Redesigning an antibody Fv against a DUF721 domain-containing protein

The target is a DUF721 domain-containing protein from Sphaerotilaceae; the sequence shown may be only one domain of it.

Target sequence: MPAPTPIADALRGHNALNRLGQGLQDARRRFEAIAPALPAALAAQLQPGQVDDDGWTLMAANSAVAAKLRQLLPRLEERLHKADLHPARIRVRLLQR

Starting antibody, heavy and light variable domains: VH: DVQLQESGPGLVKPSQSLSLTCTVTGYSITNINNFNWIRQFPGNKLEWMGYINQIGVTIYNPSLKSRISITRDTSKNQFFLQLNSVTTEDTATYYCAINPENHIYWGQGTLVTVSA VL: DIVLTQSPTIMSVSPGEKVTLTCSASSSVNSDYLYWYQQKPGSSPKVWIYSASKLASGVPARFSGSGSGTSYSLTISSMEAEDAASYFCLQQYQTPLTFGGGTKLELK

Structure prediction before any mutation:
């Protein structure tokens, strides 16, 4: 029989779920702020990623999409600044490594 | 093998709401894409109404402003259109569609007639 | 909004003739996001040309697309009966997405 989970471990699990929920909400809020400035066809090929202390990751479906996204970054980062969403830096990565 | 199927009432009275369902098979609505509603009026004019994306973000045509709502149910792999306060000018064939760039899966369309 | 204008609304063409359909934009469109759709009666639209000049899968080689900025065209080098359809341009460059009014291409 496994030992009962200590209360500290249960609280640790709860905090992890809260952090995941905040991360998803942060990604959605940022994507909503930039989506009007994206070509719709381009937006359809982007996957919002994590937000951390250095910025926000946007994953592109392929390298051509990533190149197009990089051309727009100054405008997209400006929209994040205007929406008071910090840090306003966007990192571009491919959907698969 | 992706299929999109529109469903809902074909007749709606003026001032009521139009509600449609798009059932998607062969592709998860949580996968990267925009899930669109598009309508075609008598006379063949096409109008993009809006989309919902894989994380629930919506973008609407400003011409529809506060009348439109696009929602989803990821557990059923469905997304929905609601258009409020309809008039006879909303009579059209309504399509759901995904991946509008270079490989588009359109539903067959469903005719909705707005008539007293 | 970017308005796409297609004229004429209807075009009748004899078999074997060259066809050119035009789509004019009210402001510049990045050609990567300019599309052409073919629609036959009773069917949903099908993507025919994407990125202004690239043929969708299964589209016959007699079709071609060209243009940039505010002026785009779809060309059929030699009209065939199966090409009779309505053709629409679409821009996905700026929201809202907008379609041209379409050109109905008929066999004379």
């Amino acid at each position: 029989m496994p030992a009962p989970t200590p209360i500290a471990d249960a609280l640790r699990g709860h905090n992890a779920l809260n952090r995941l929920g905040q991360g998803l909400q942060d990604a959605r809020r940022r994507f909503e702020a930039i989506a009007p400035a994206l070509p719709a066809a381009l937006a359809a090929q982007l996957q919002p990623g994590q937000v951390d202390d250095d910025g926000w990751t946007l994953m592109a479906a392929n390298s051509a999409v990533a190149a197009k996204l990089r051309q727009l970054l100054p405008r997209l980062e400006e929209r994040l600044h205007k929406a008071d969403l910090h840090p306003a830096r966007i990192r571009v990565r491919l959907l698969q490594r | 093998d992706v299929q999109l199927q529109e469903s809902g009432p074909g007749l709606v009275k003026p001032s009521q709401s139009l509600s449609l369902t798009c059932t998607v098979t062969g592709y998860s609505i949580t996968n990267i894409n925009n899930f669109n509603w598009i309508r075609q009026f008598p006379g063949n004019k096409l109008e993009w109404m809006g989309y919902i994306n894989q994380i629930g973000v919506t973008i609407y045509n400003p011409s529809l402003k506060s009348r439109i709502s696009i929602t989803r149910d990821t557990s059923k792999n469905q997304f929905f259109l609601q258009l409020n306060s309809v008039t006879t000018e909303d009579t059209a064939t309504y399509y759901c569609a995904i991946n509008p760039e270079n490989h588009i899966y359109w539903g067959q369309g469903t005719l909705v007639t707005v008539s007293a | 909004d970017i308005v796409l204008t297609q004229s004429p609304t209807i075009m009748s063409v004899s078999p074997g003739e060259k066809v050119t359909l035009t789509c004019s934009a009210s402001s510049s469109v990045n050609s990567d996001y300019l599309y052409w759709y073919q629609q036959k009666p009773g069917s949903s639209p099908k993507v025919w040309i994407y990125s202004a000049s690239k043929l969708a899968s299964g589209v016959p080689a007699r079709f071609s697309g060209s243009g940039s900025g505010t002026s785009y065209s779809l060309t059929i080098s030699s009209m065939e009966a199966e090409d009779a359809a309505s053709y629409f341009c679409l821009q996905q460059y700026q929201t809202p997405l907008t379609f041209g009014g379409g050109t109905k291409l008929e066999l004379k």

Every structure and every outcome below is computed: the verdicts come from predicted interfaces, not from measured affinities, so whether any of these antibodies really binds is unknown. Residues are numbered sequentially along each chain, not by an antibody scheme.

The first round takes heavy Asn102 to Tyr, in the third heavy CDR. Adding this substitution to the binder should make binding tighter, by the prediction. Asn102 makes no steady contact with the target. Tyr102 lies against the target's Ala41, Gln45, Val65 and Lys68, and nearby heavy Asn99 gains a backbone hydrogen bond to Gln45. The likely reason is size: a large aromatic ring can cover a surface that a small polar side chain leaves bare. Tyr102 joins the working design.

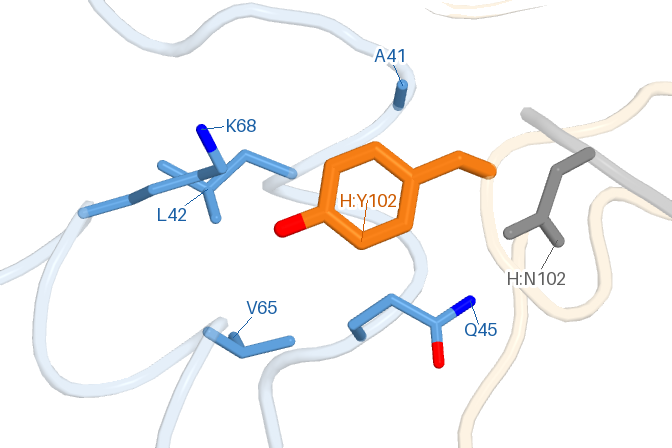
Heavy Asn102 to Tyr, with the old side chain in gray, the new one in orange and target residues Ala41, Leu42, Gln45, Val65 and Lys68 in blue. Here and below, any dashes link polar atoms that lie close in one sampled model; a bond that most other predictions lack is treated as absent in the text.

Next comes heavy Asn34 to Leu, in the first heavy CDR. For this variant, we'd expect binding to be on par with the working design's. The Asn34 side chain hydrogen-bonds to the backbone of the target's Ala40 and rests on Ala44. Leu34 gives up that bond and settles against Ala40, Ala43 and Ala44. Elsewhere, heavy Gln54 loses its packing on Gln47, Asn99 its bond to Gln45, and Tyr102 its contact with Ala41. The greasy contact gained is probably offset by these losses. Asn34 stays.

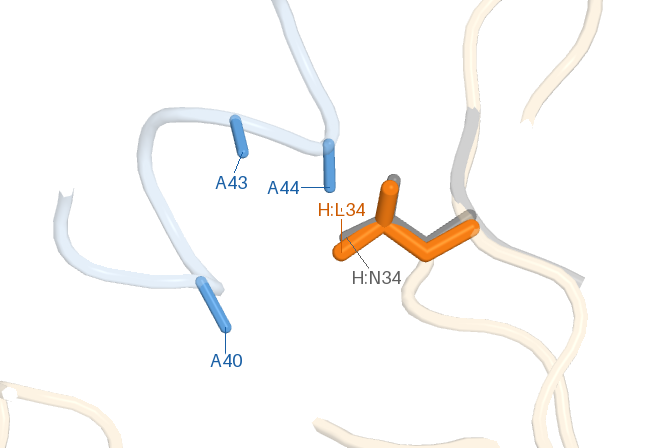
Heavy Asn34 to Leu, with target residues Ala40, Ala43 and Ala44.

This round changes heavy Asn53 to Ala, in the second heavy CDR. If tested, it should come out behind the working design. Asn53 only grazes the target's Phe31, and Ala53 actually sits more firmly against it. Heavy Asn33 also gains a backbone pairing with Ala44, and heavy Ile55 reaches Leu24. But neighboring Gln54 loses its hydrogen bonds to Gln47 and to the backbone of Leu46, along with its packing on Gln47. Those lost polar contacts are the probable cost. Asn53 stays.

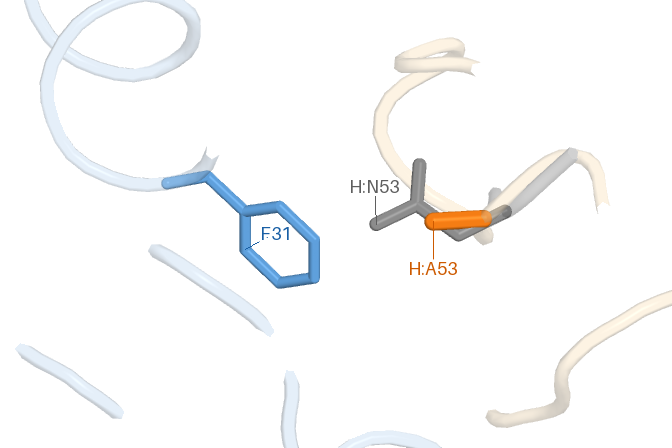
Heavy Asn53 to Ala, with target residue Phe31.

Now the light chain: Tyr33 to Arg, in its first CDR. Adding this substitution should make binding much weaker, the model predicts. Tyr33 lies against the target's Pro39 and Ala41. With Arg33 the model finds no pose it can trust, so there are no new contacts to read. One plausible reason is charge, since the target's Lys68 is close by, held by light Asp32, and a second positive group would be unwelcome there. Tyr33 stays.

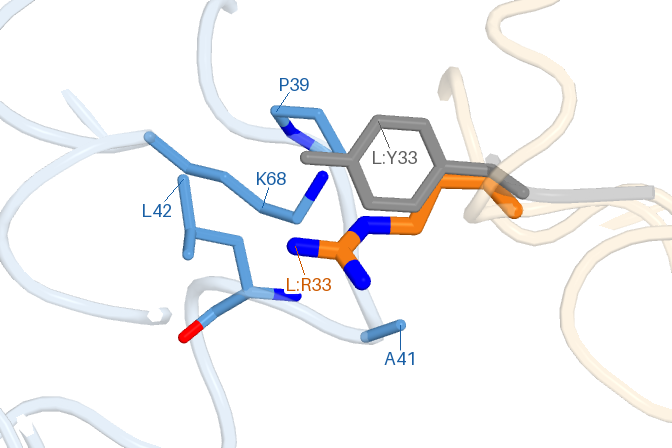
Light Tyr33 to Arg, with target residues Pro39, Ala41, Leu42 and Lys68.

Light Tyr93 to Gly follows, in the third light CDR. For this variant, we'd expect binding to be weaker than the working design's. Tyr93 touches the target's Leu38 and Pro39 only lightly, and Gly93 keeps just a faint contact with Pro39. The larger changes are across the interface, where heavy Asn99 loses its bond to Gln45 and heavy Tyr102 comes away from Ala41 and Gln45. Removing the whole side chain may loosen this region more than its own contacts suggest. Tyr93 stays.

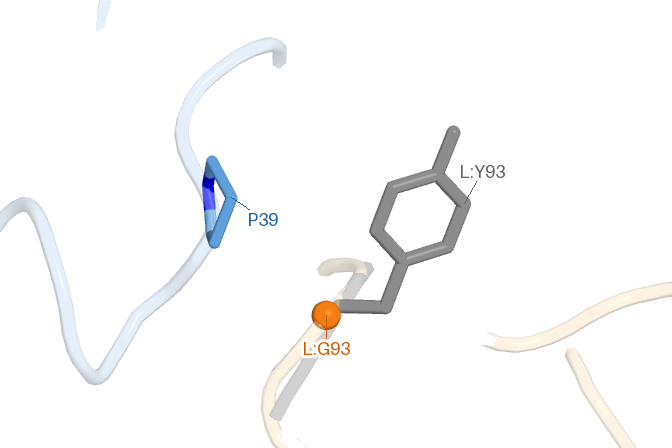
Light Tyr93 to Gly, with target residue Pro39.

This round pairs light Asp32 to Asn with light Leu97 to Tyr. If the pair is tested, it should come out behind the working design. Asp32 forms a salt bridge with the target's Lys68, while Asn32 holds nothing steadily. Leu97 rests on Ala40; Tyr97 covers Pro39 and Ala40 and hydrogen-bonds through its side chain to the backbones of Leu38 and Ala40. Heavy Asn34 loses its bond to Ala40, and Gln54 its bond to Leu46 and its packing on Gln47. Small gains appear at heavy Ile32, Asn33 and Ile55. Losing the charge pair probably hurts, but the two substitutions are not separated. Both original residues stay.

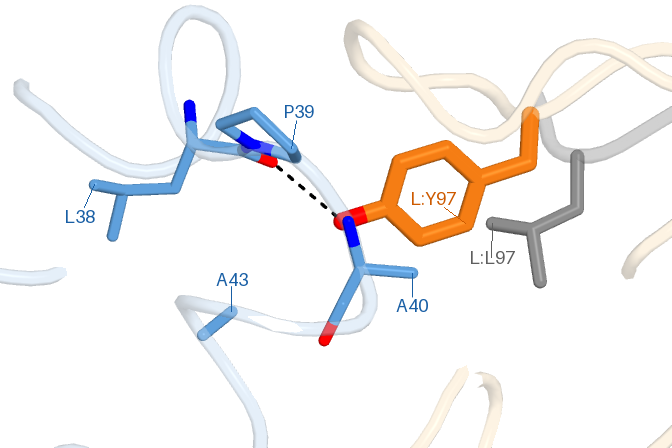
Light Leu97 to Tyr, with target residues Leu38, Pro39, Ala40 and Ala43.

Another pair: heavy Tyr102 to Asp and light Gln92 to Met. Adding both to the binder should make binding weaker, by the prediction. Asp102 drops all of the tyrosine's contacts with Ala41, Gln45, Val65 and Lys68, and Asn99 loses its bond to Gln45. Gln92 pairs backbone to backbone with the target's Ala40 and rests on Ala41; Met92 pairs with and packs against both alanines, and light Tyr93 moves onto Pro39. The small, charged aspartate is the likelier weak point, though nothing here isolates it. Tyr102 and Gln92 stay.

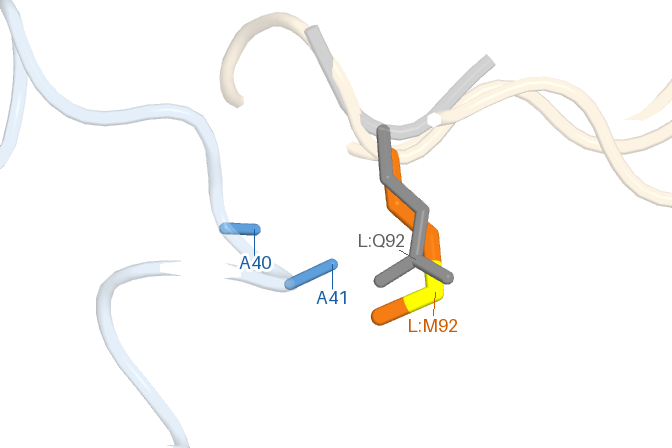
Light Gln92 to Met, with target residues Ala40 and Ala41.

Two heavy-chain isoleucines change together here: Ile32 to Val and Ile55 to Phe. For this variant, we'd expect binding to be far weaker than the working design's. Ile32 nestles against the target's Gln45, Leu46, Gln47 and Leu95. Ile55 makes a backbone hydrogen bond to Arg28 and packs against Arg28 and Pro48. The altered antibody has no trustworthy modelled pose, so contacts cannot explain the drop. One side chain shrinks and the other grows, and either may spoil the fit. Both isoleucines stay.

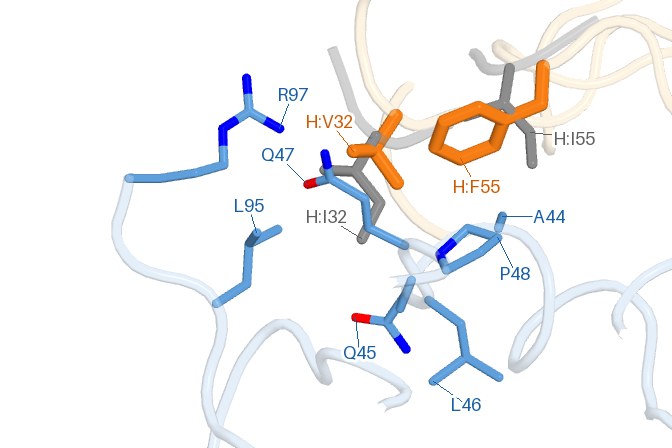
Heavy Ile55 to Phe and Ile32 to Val, with target residues Ala44, Gln45, Leu46, Gln47, Pro48, Leu95 and Arg97.

Heavy Asn34 to Leu returns, now alongside light Gln92 to Asp. If the pair is tested, it should come out ahead of the working design. Leu34 again trades a hydrogen bond for contact with the target's Ala40, Ala43 and Ala44. Asp92 keeps the backbone pairing with Ala40, packs against it, and adds a side-chain hydrogen bond to the backbone of Ala41. Light Tyr33 reaches Leu42, Tyr93 bonds to Arg75, and Thr95 pairs with Pro36. Gln54, Asn99 and Tyr102 lose the same contacts as when Leu34 was tried alone. Since Leu34 alone came out level, the gain probably needs Asp92, by itself or in combination. Both substitutions are carried forward.

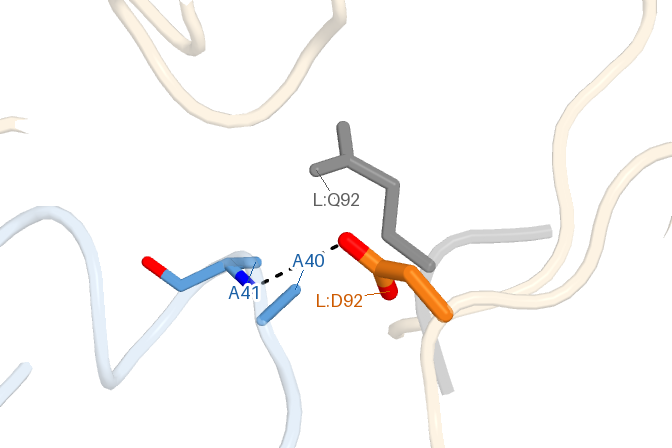
Light Gln92 to Asp, with target residues Ala40 and Ala41.

The next substitution is heavy Ile59 to Leu, at the second heavy CDR. Adding it should make binding tighter, the model predicts. Ile59 sits against the target's Ala35, and Leu59 covers Pro36 as well. Light Asp92 shifts too, touching Pro39 and bonding through its side chain to the backbone of Ala40 in place of the backbone pairing, while light Tyr33 leaves Ala41 and Leu42. Leucine is the same size as isoleucine but differently branched, which may let it reach the extra proline. Leu59 joins the working design.

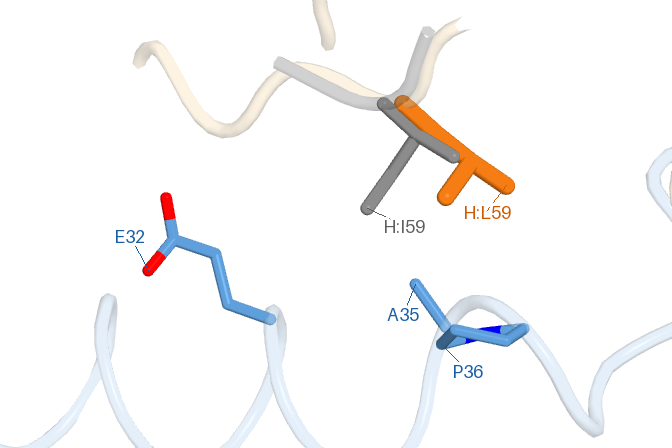
Heavy Ile59 to Leu, with target residues Glu32, Ala35 and Pro36.

Here heavy Leu34 to Phe is combined with light Thr95 to Tyr. For this variant, we'd expect binding to be far weaker than the working design's. Phe34 leaves the target's Ala40 for Phe31, while keeping Ala43 and Ala44. Thr95 both touches Pro36 and hydrogen-bonds to its backbone; Tyr95 keeps only the touch. Heavy Ile32 swaps Leu95 for Ala44, and heavy Arg72 moves away from the like-charged Arg28. Both new side chains are bulky and may fit poorly, but their effects cannot be told apart. Leu34 and Thr95 stay.

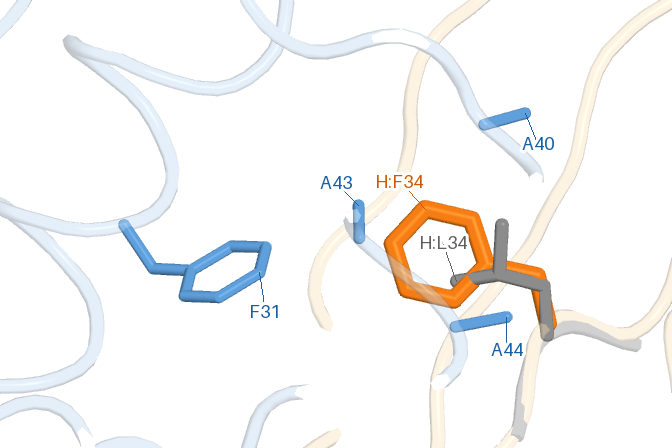
Heavy Leu34 to Phe, with target residues Phe31, Ala40, Ala43 and Ala44.

Heavy Leu34 to Met is tried on its own. If tested, it should come out behind the working design. Met34, like phenylalanine, exchanges the target's Ala40 for Phe31 and keeps Ala43 and Ala44, while heavy Tyr51 moves onto Ala40. Methionine is also greasy, so polarity is not the obvious problem. The lost contact with Ala40 may matter, but the contacts explain this result only in part. Leu34 stays.

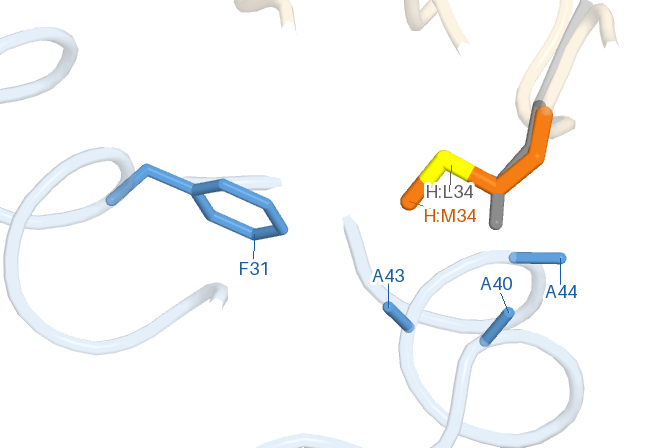
Heavy Leu34 to Met, with target residues Phe31, Ala40, Ala43 and Ala44.

The same position now goes from Leu34 to Asp. Adding this substitution should make binding much weaker, by the prediction. Asp34 still sits against the target's Ala43 and Ala44 but loses Ala40. Heavy Tyr51 picks up Ala40, heavy Asn99 reaches Ala41, and Arg72 is no longer crowded by Arg28. None of that appears to compensate for putting a negative charge among alanines, which offer it no charged partner. Leu34 stays.

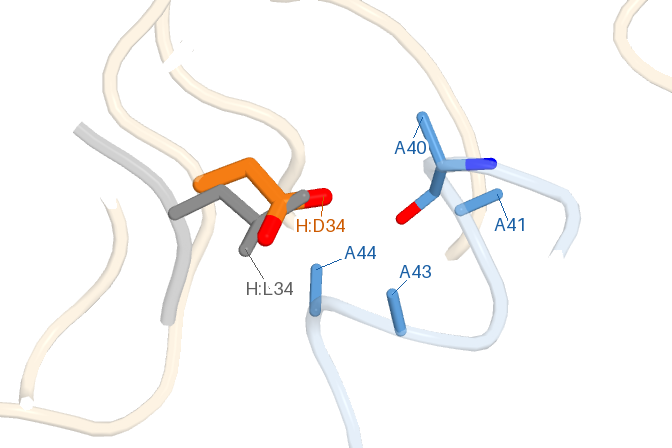
Heavy Leu34 to Asp, with target residues Ala40, Ala41, Ala43 and Ala44.

Light Asp92 to Leu comes next. For this variant, we'd expect binding to be weaker than the working design's. Asp92 touches the target's Pro39 and Ala40 and hydrogen-bonds through its side chain to the backbones of Ala40 and Ala41. Leu92 has only a backbone pairing with Ala40 and packing on Ala41. Heavy Gln54 and light Tyr33 gain a little contact, but light Thr95 lets go of Pro36. A leucine side chain cannot hydrogen-bond, which is the probable weakness. Asp92 stays.

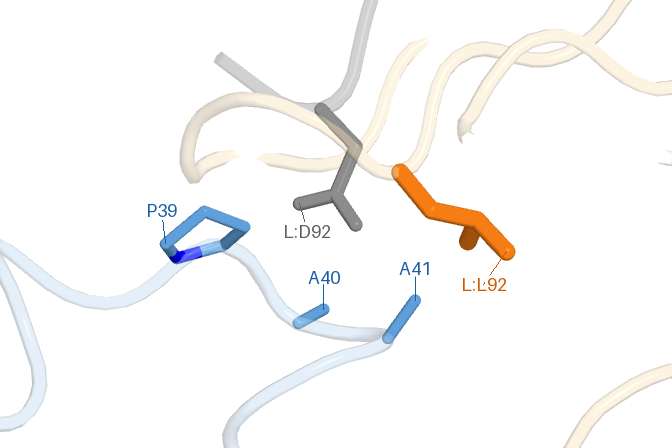
Light Asp92 to Leu, with target residues Pro39, Ala40 and Ala41.

This round takes heavy Glu101 to Tyr, in the third heavy CDR. If tested, it should come out level with the working design. Glu101 merely brushes the target's Ala41 and Gln45, whereas Tyr101 lies against Ala40. The contacts alone do not show why this brings no predicted benefit. Glu101 stays.

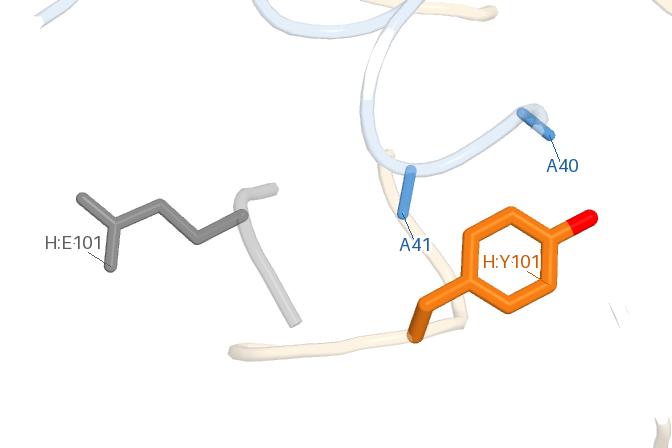
Heavy Glu101 to Tyr, with target residues Ala40 and Ala41.

Heavy Leu34 to Asn is now joined by heavy Val57 to Ile. Adding both should make binding much weaker, the model predicts. Asn34 recovers its side-chain bond to the backbone of the target's Ala40 but touches only Ala44 beyond that. Ile57 keeps valine's contacts with Arg28, Phe31 and Glu32. Heavy Ile55 loses its packing on Arg28, and Arg72 moves away from that same arginine. The lost greasy contact at position 34 is the likelier cause, yet the pair is not separated and the size of the drop is not fully explained. Leu34 and Val57 stay.

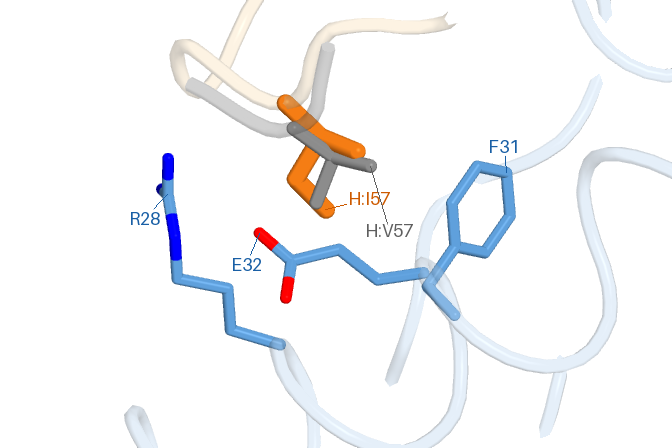
Heavy Val57 to Ile, with target residues Arg28, Phe31 and Glu32.

Light Tyr33 to Asp is paired with light Tyr93 to Phe. For this variant, we'd expect binding to be on par with the working design's. Tyr33 rests on the target's Pro39; Asp33 gives that up for a salt bridge with Lys68. Phe93 brushes Pro39 much as tyrosine does. A new charge pair probably makes up for the lost aromatic contact. Both tyrosines stay.

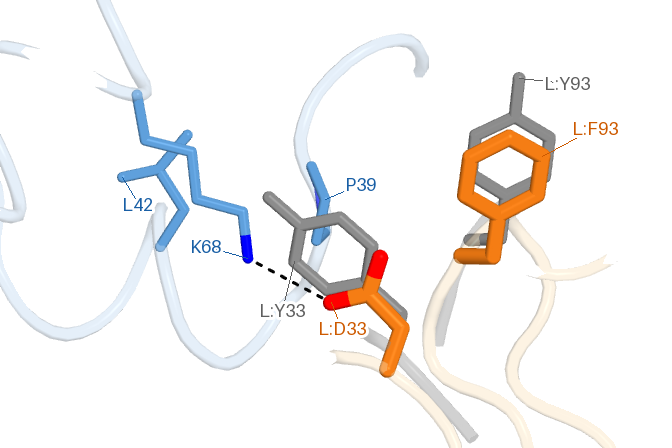
Light Tyr33 to Asp and Tyr93 to Phe, with target residues Pro39, Leu42 and Lys68.

The best design overall is therefore the one that emerged from the Ile59 to Leu round. It carries heavy Leu34, Leu59 and Tyr102 and light Asp92, and is predicted to bind far more strongly than the starting antibody.

Final antibody, heavy and light variable domains: VH: DVQLQESGPGLVKPSQSLSLTCTVTGYSITNINLFNWIRQFPGNKLEWMGYINQIGVTLYNPSLKSRISITRDTSKNQFFLQLNSVTTEDTATYYCAINPEYHIYWGQGTLVTVSA VL: DIVLTQSPTIMSVSPGEKVTLTCSASSSVNSDYLYWYQQKPGSSPKVWIYSASKLASGVPARFSGSGSGTSYSLTISSMEAEDAASYFCLQDYQTPLTFGGGTKLELK

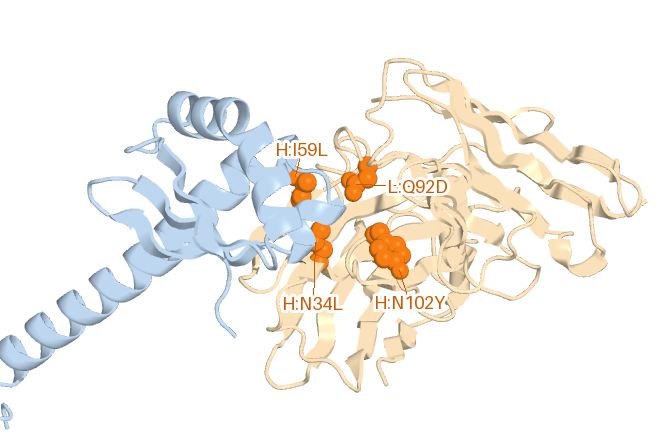
The whole final complex, with the target in pale blue, the binder in pale orange and the side chains that differ from the start as orange spheres.

What does this target want from a binder? The predictions favor a close, greasy fit over its alanine-rich surface, with hydrogen bonds to exposed backbone. Heavy position 34 faces Ala40, Ala43 and Ala44 and does best with leucine; methionine is weaker and aspartate much weaker, while phenylalanine and asparagine fell far behind only in company with other changes. Heavy 59 favors leucine, over Ala35 and Pro36. Heavy 32 and 55 are best left as isoleucine, though their replacements were tried only together.

Light 92 favors aspartate, whose side chain can bond to the backbones of Ala40 and Ala41; leucine there is weaker. Heavy 102 gained from tyrosine early on, although that residue is no longer among the main contacts of the final model. Heavy Asn53 is worth keeping, apparently because its loss disturbs Gln54. Near Lys68, a negative or neutral side chain is the safer choice: arginine at light 33 is predicted to be very costly, while aspartate there, tried with phenylalanine at 93, holds level. Light 93 seems to need an aromatic ring rather than glycine. Above all, avoid charge against the alanines at heavy 34 and added positive charge beside Lys68.